The target was the RNA polymerase sigma factor 70 region 4 type 2 domain-containing protein from Ruminococcus.

Target sequence: MKTRIIHFTAENTSKILFSNYNKDGTTNYENRKRMKEIISKAIVTELTDMQRICLTEHYLNDKKQKEIASELGLNASTVSRHISTARRKLQNIASYYVN

Starting nanobody sequence: EVQLVESGGGVVQPGGSLRLSCAASGFTFSRDDMYWYRQAAGIERELIAAIFLSGNTVYVDSVKGRFTISRDNSENTMYLQMNSLRAEDTGLYYCATFIPRPDVLLSIYWGQGTLVTVSS

Backbone model:
């Protein structure tokens, strides 16, 4: 069985969750550990169907937003909005753990 | 632990039909989105259909009206009914699912694939 996994790295975390924040001075190891556990579940449980598929095709399968839009018969602005809303939801959840 | 096994592929003439199955185990099938992808030789894997936890479905434009995704939660099985098959539908068909895992940002699991060949 094949698996593709995107791990929590500084690059992936910055691309998806935090483009401009947070310093380690307000975050401890236990909060970061809980954040990772909750974010991995939230991608499945807290996003709408369209938010999740747009996020996963873009970040997991490396598709450009215009390609996703063409494949799904959507406007590129609609795909962009799904991804930005998905990211905002995940960022809001993560903010509880970075203080 | 998570296993996805595709079956039902074969050789079929243009205009024909096939029904693919994806047997799932090692997770709670009714609580995850399920996807079909296909990969033709020399091309990257492409999404073709999804069935969401909500029961909603999505199809890429190239298969709309020809393919139908469904699932049977009592059998832990997802299906892809493929009608009006064309030569460009030839490829290896994978089922896939998203399962949350600790310390992993995004995770997708793939089956091994089942081959569909559309030729005259």
């Amino acid at each position: 069985m094949k698996t593709r996994i995107i791990h929590f790295t500084a690059e992936n975390t910055s691309k998806i969750l935090f483009s401009n924040y947070n310093k380690d001075g307000t975050t401890n190891y236990e909060n970061r550990k809980r954040m990772k556990e909750i974010i991995s579940k939230a991608i499945v449980t807290e996003l709408t169907d369209m938010q999740r598929i747009c996020l996963t095709e873009h970040y997991l399968n490396d598709k450009k937003q215009k390609e996703i839009a063409s494949e799904l018969g959507l406007n590129a602005s609609t795909v962009s909005r799904h991804i930005s809303t998905a990211r905002r939801k995940l960022q809001n959840i993560a903010s509880y753990y970075v203080n | 632990e998570v296993q996805l096994v595709e079956s039902g592929g074969g050789v079929v003439q243009p205009g024909g039909s096939l029904r693919l199955s994806c047997a799932a185990s090692g997770f709670t099938f009714s609580r995850d989105d399920m996807y079909w992808y296909r990969q033709a030789a020399g091309i990257e894997r492409e999404l073709i259909a999804a069935i969401f936890l909500s029961g909603n479905t999505v199809y890429v434009d190239s298969v709309k009206g020809r393919f139908t995704i469904s699932r049977d939660n009592s059998e832990n099985t997802m299906y892809l009914q493929m009608n009006s098959l064309r030569a460009e539908d030839t490829g290896l068909y994978y089922c896939a699912t998203f399962i949350p895992r600790p310390d992993v940002l995004l995770s997708i699991y793939w089956g091994q694939g089942t081959l569909v060949t559309v030729s005259s």

All structures and binding effects described here were predicted by a computer model, not measured.

## Round 1: P100L

P100, in the binder's CDR3 loop, rested against target residues S40 and V44. The model said that P100L weakened the interface, so the starting nanobody remained the working design. The variant could not be placed reliably on the target, which left no contacts to explain the loss.

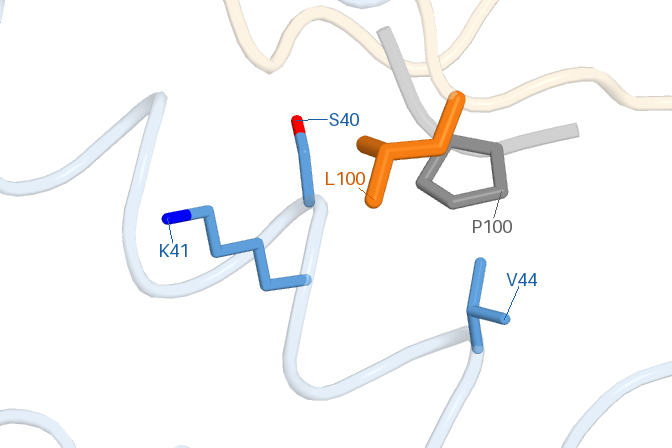
P100L beside target S40, K41 and V44, with the old side chain in gray, the new one in orange and target residues in blue. The close-ups each come from a single predicted structure, whose polar contacts are dashed; the text goes by what most predictions agree on, which may be fewer bonds.

## Round 2: D33L and Y109T

Binder D33, in CDR1, formed a salt bridge with target R52 while lying near the like-charged target D49. Binder Y109, in CDR3, leaned on target T3. Carrying D33L and Y109T, the nanobody was predicted to be a weaker binder than the working design, and both substitutions were dropped. Its binding geometry was uncertain. Leucine cannot form a salt bridge, which may have mattered, but the two changes could not be judged separately.

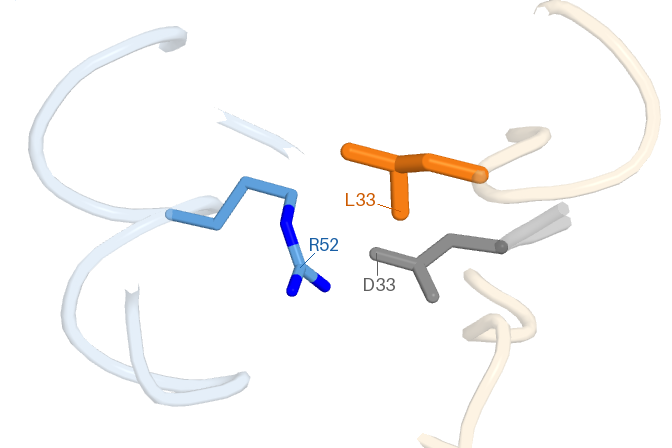
D33L next to target R52.

## Round 3: D33Q

D33Q gave the binder a neutral, polar side chain in place of the acid that paired with target R52. Set against the working design, the variant was a far weaker binder in the model and was discarded. No dependable complex emerged. Glutamine can still form hydrogen bonds, so the result suggested that the salt bridge was worth more than any relief from repulsion by target D49.

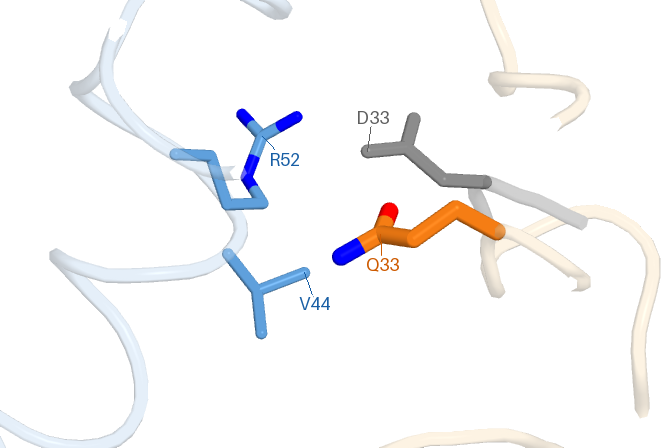
D33Q with target V44 and R52.

## Round 4: L106Y

L106Y put a larger, aromatic residue in the binder's CDR3, where leucine nestled against target I43 and L60. With this substitution, the modelled complex seemed much more loosely bound, and leucine stayed. The variant had no clear placement, but a rigid ring tipped with a hydroxyl plausibly fitted this hydrophobic patch poorly.

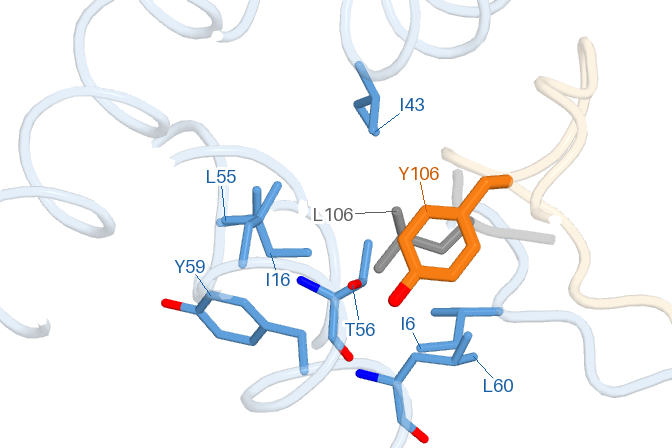
L106Y laid onto the earlier design's pose, among target I6, I16, I43, L55, T56, Y59 and L60.

## Round 5: A50W

Binder A50, in CDR2, only grazed target I53. For the A50W variant, the predicted strength of binding shrank sharply, and alanine was retained. The model found no convincing way to seat the variant. A light contact need not mean there is room to fill, and tryptophan may have crowded either the target or neighbouring binder residues.

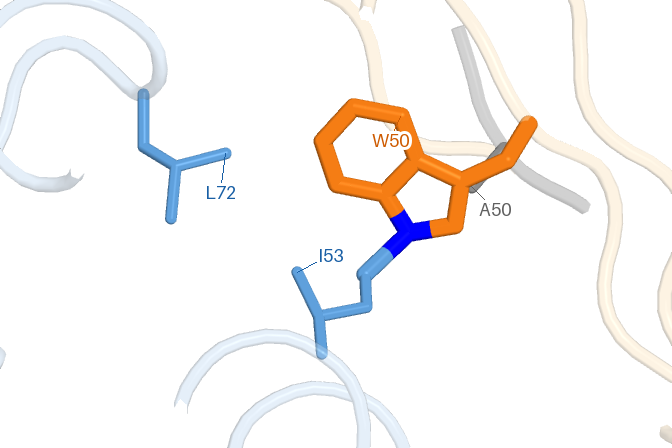
A50W near target I53 and L72.

## Round 6: S54L and R101G

Binder S54, in CDR2, made a hydrogen bond to target D49, while binder R101, in CDR3, just brushed target S40. According to the model, S54L and R101G together greatly weakened the interface, and neither was kept. The new contacts could not be established. Leucine lacks serine's hydroxyl and glycine makes a loop more flexible, so either could have contributed.

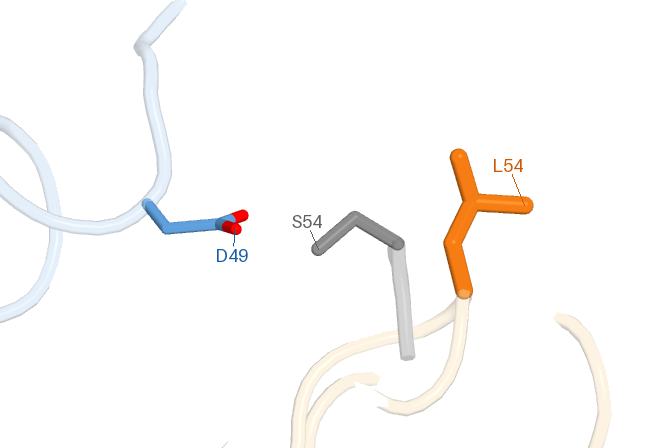
S54L superimposed on the earlier design's pose, beside target D49.

## Round 7: I108L

I108L moved the branch point of a binder CDR3 side chain that lay against target L60. Carrying it, the nanobody was expected to bind more strongly, and it became the working design.

L108 kept the contact with target L60 and added a backbone-to-backbone hydrogen bond with target I6, which sits in a strand. Isoleucine branches right beside the backbone, whereas leucine branches one carbon further out. That difference may have let the two main chains pair more closely.

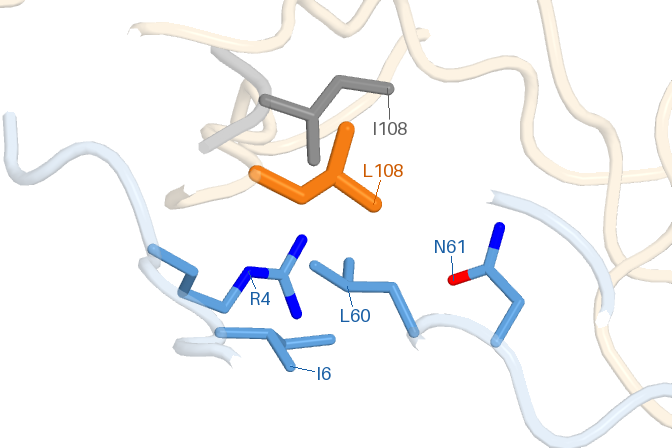
I108L with target R4, I6, L60 and N61.

## Round 8: R101Y

R101Y replaced the binder's CDR3 arginine, which had only marginal contact with target S40. Compared with the working design, the variant was predicted to be a much weaker binder and was set aside. It yielded no trustworthy structure, and the sparse original contact did not explain the loss. Arginine may have mattered through its charge or its influence on loop shape.

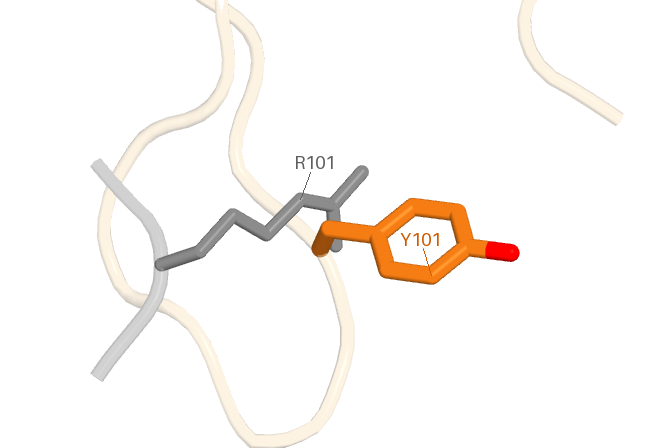
R101Y laid onto the earlier design's pose, with no target residue near enough to draw.

## Round 9: R101H and P102N

These substitutions changed two neighbours in the binder's CDR3: R101, which skimmed target S40, and P102, which sat against target E37. With R101H and P102N, the computed complex appeared far more loosely bound, so the working design stood. The variant's placement was unresolved. Losing proline could have loosened the loop, although every variant that lacked R101 fared badly, including those that kept P102.

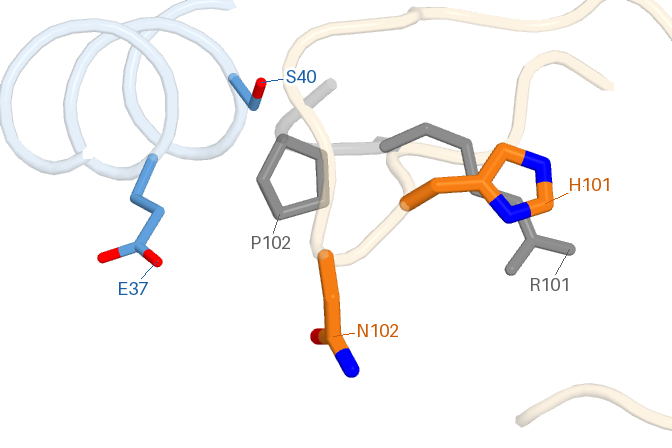
R101H and P102N overlaid on the earlier design's pose, near target E37 and S40.

## Round 10: Y35F and F52W

Binder Y35, in CDR1, and F52, in CDR2, both pressed on target I53, and F52 also met target D49. For the variant with Y35F and F52W, modelled binding strength fell steeply, and the pair was rejected. No reliable arrangement was found. Both positions stayed aromatic, but the missing hydroxyl, the larger ring or both may have disturbed a close fit.

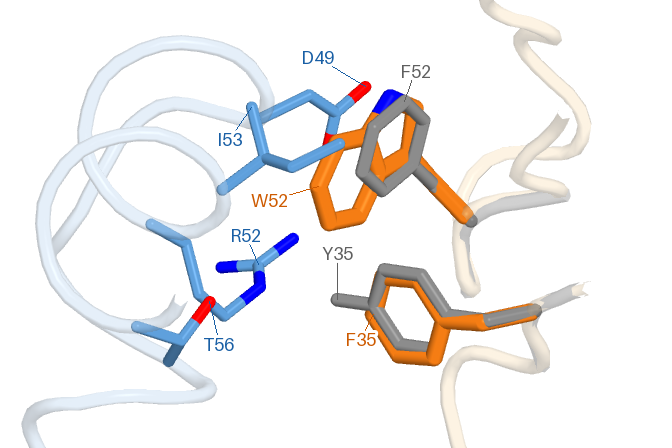
Y35F and F52W laid onto the earlier design's pose, with target D49, R52, I53 and T56.

## Round 11: F98L and S107A

In the binder's CDR3, F98 contacted target T56 and L60, and S107 made a hydrogen bond to target H7. The model indicated that F98L and S107A strengthened the interface, and both joined I108L in the working design.

L98 lay against target R52 and T56, while A107 touched target H7 without the hydrogen bond. Binder L108 also gained packing against target I6. The smaller side chains may have let CDR3 settle closer to the target's strand, though neither could be credited alone.

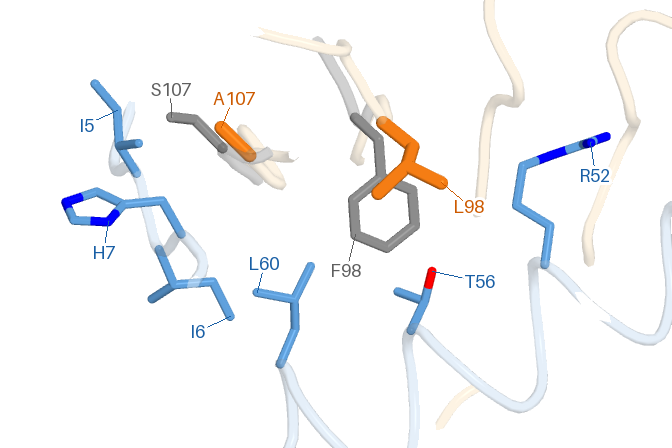
F98L and S107A among target I5, I6, H7, R52, T56 and L60.

## Round 12: P100L

Binder P100 still rested on target S40 and V44 when P100L came up again, now in a CDR3 altered at three other positions. Carrying this substitution, the nanobody was predicted to be a stronger binder than the working design and took its place.

L100 kept both contacts and also reached target K41. Other shifts looked less helpful: binder D61 lost its backbone hydrogen bond with target E71, and several like-charge pairs drew close while another separated. Since the same substitution had lost ground in round 1, leucine's extra reach probably paid off only in the altered loop. A substitution's effect can depend on those made before it.

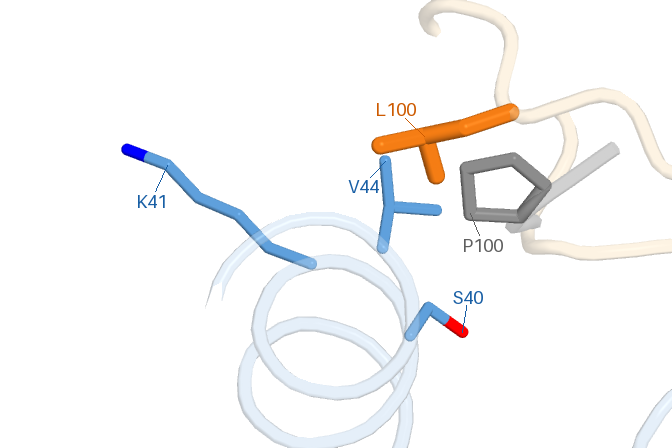
P100L against target S40, K41 and V44.

## Round 13: L106I

By this stage, binder L106 lay among target F8, S40, I43 and V44, and its backbone made hydrogen bonds to F8 and S40. The L106I variant, set against the working design, was a far weaker binder by prediction and was not carried forward.

Isoleucine touched the same residues but lacked those backbone bonds, and binder L47 lost its hold on target E71. Branching next to the main chain probably hindered backbone pairing. Together with L106Y, this suggested that the site required leucine's particular shape.

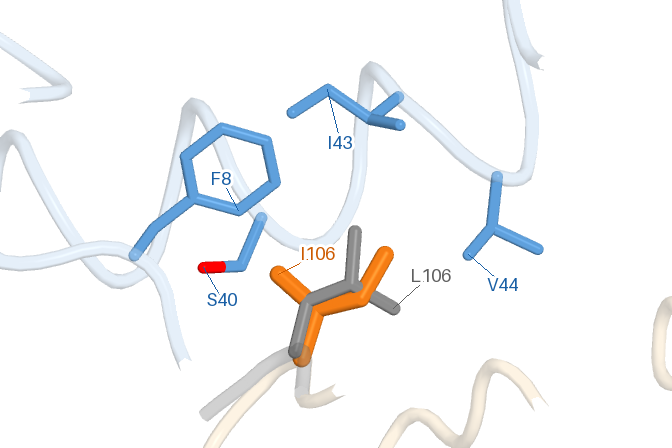
L106I surrounded by target F8, S40, I43 and V44.

## Round 14: Y59V

Binder Y59, in CDR2, made only glancing contact with target E71. With Y59V, the predicted complex seemed more loosely bound, and tyrosine remained.

Valine had no consistent contact with the target. Binder V104 gained packing with target H7, but binder L47, V58 and L106 lost theirs with target E71, L72 and V44, respectively. The tyrosine may therefore have supported the binding surface indirectly.

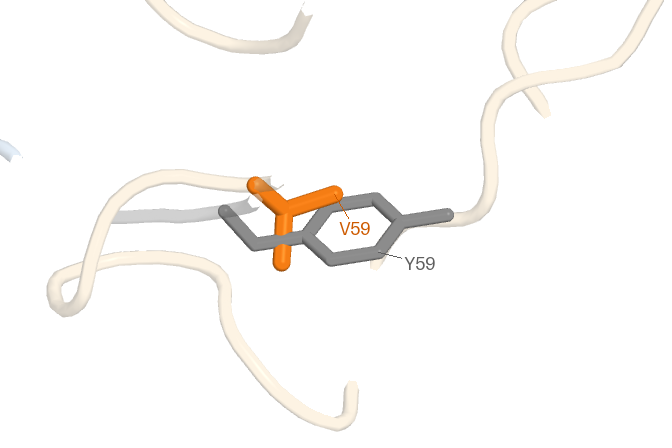
Y59V, with no target residue close enough to be shown.

## Round 15: L53W and L108D

Binder L53, in CDR2, leaned against target R52, and binder L108, in CDR3, paired its backbone with target I6. For the variant bearing L53W and L108D, computed binding strength dropped a long way, and neither substitution was adopted. The model could not settle on a complex. An acid near hydrophobic target residues could have been costly, as could tryptophan's bulk, but their effects were not separated.

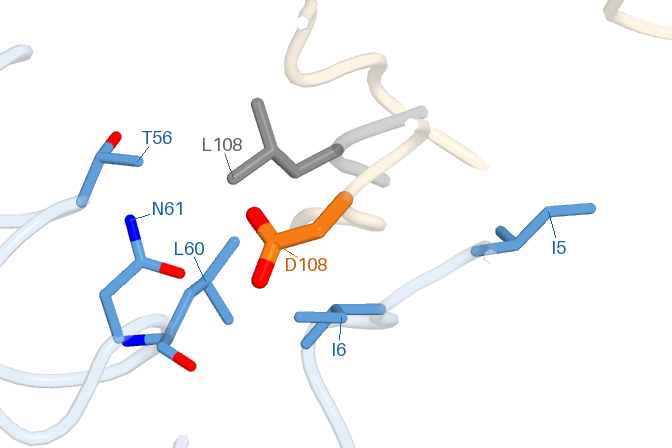
L108D superimposed on the earlier design's pose, with target I5, I6, T56, L60 and N61.

## Round 16: D33W

Binder D33 still lay against target R52 and formed a salt bridge with it, close to target D49. The model said that D33W severely weakened the interface, so aspartate stayed.

Tryptophan contacted target V44 and R52, but the salt bridge was gone. Binder L53 also parted from target R52, and binder L47 from target E71. As the earlier substitutions here had suggested, a small acidic side chain seemed more valuable than added hydrophobic surface.

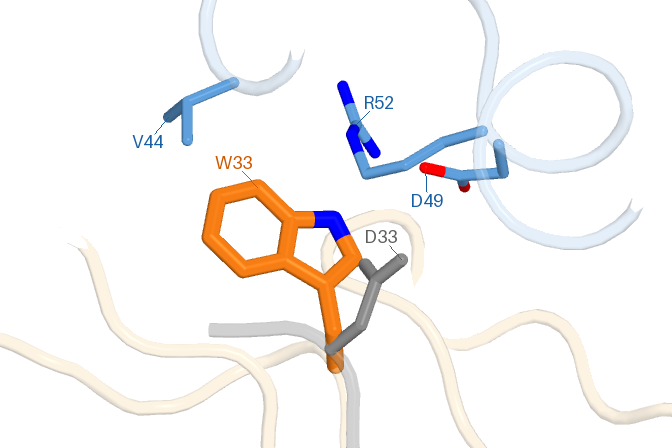
D33W beside target V44, D49 and R52.

## Round 17: V58F and L105T

Binder V58, in CDR2, touched target L72, while binder L105, in CDR3, lay against target K36 and E37. Carrying V58F and L105T, the nanobody was expected to bind more strongly than the working design, and both substitutions were kept.

F58 maintained the contact with target L72, whereas T105 scarcely reached target K36. Binder V104 gained contact with target K41, and binder V60 lost contact with target E71. Phenylalanine may have covered the target leucine better, or threonine may have suited its charged surroundings, but neither was tested alone.

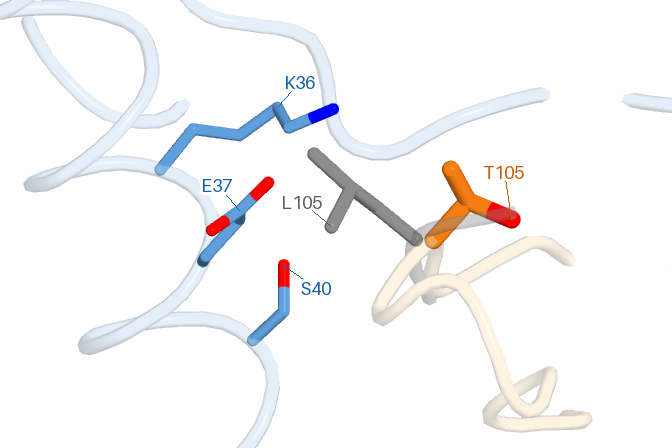
L105T near target K36, E37 and S40.

## What the predictions favor

The best design came from round 17 and carried V58F, F98L, P100L, L105T, S107A and I108L. Its complex was modelled with confidence, and it was predicted to bind far better than the starting nanobody.

Final sequence: EVQLVESGGGVVQPGGSLRLSCAASGFTFSRDDMYWYRQAAGIERELIAAIFLSGNTFYVDSVKGRFTISRDNSENTMYLQMNSLRAEDTGLYYCATLILRPDVTLALYWGQGTLVTVSS

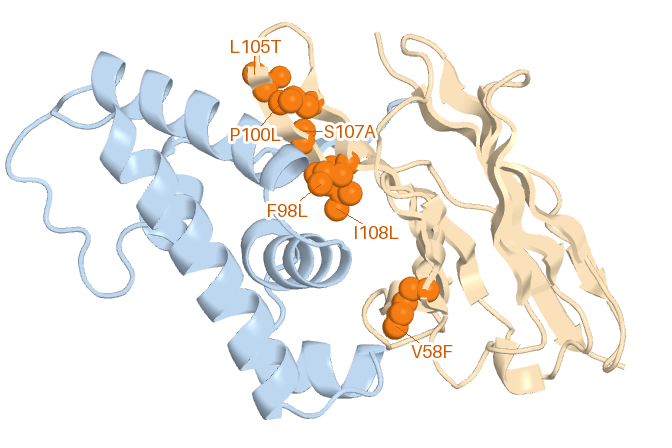
The whole final complex, with the target in pale blue, the binder in pale orange and side chains that differ from the start as orange spheres.

The predictions favored a binder that paired its backbone with the target's N-terminal strand region: binder L106 with target F8, L108 with I6, and framework W110 with R4. Leucine was the best residue tried at binder positions 106 and 108. On the target's helices, binder L100 covered S40, K41 and V44, but helped only after other CDR3 changes. Binder L98 with A107, and F58 with T105, were supported only as pairs.

Elsewhere, the predictions favored aspartate at binder position 33 to pair with target R52, a small residue at binder position 50, and keeping binder Y35 and F52 against target I53. Polar side chains supplied hydrogen bonds from binder S54 and N56 to target D49, and from binder Y37 to target E57 and N61, although none was tested alone.

The changes to avoid, on these predictions, were removing the charge from binder D33, adding aromatic bulk at binder positions 33, 50 or 106, and branching beside the backbone at 106. Binder Y59 and R101 were also best left in place, even though they hardly touched the target.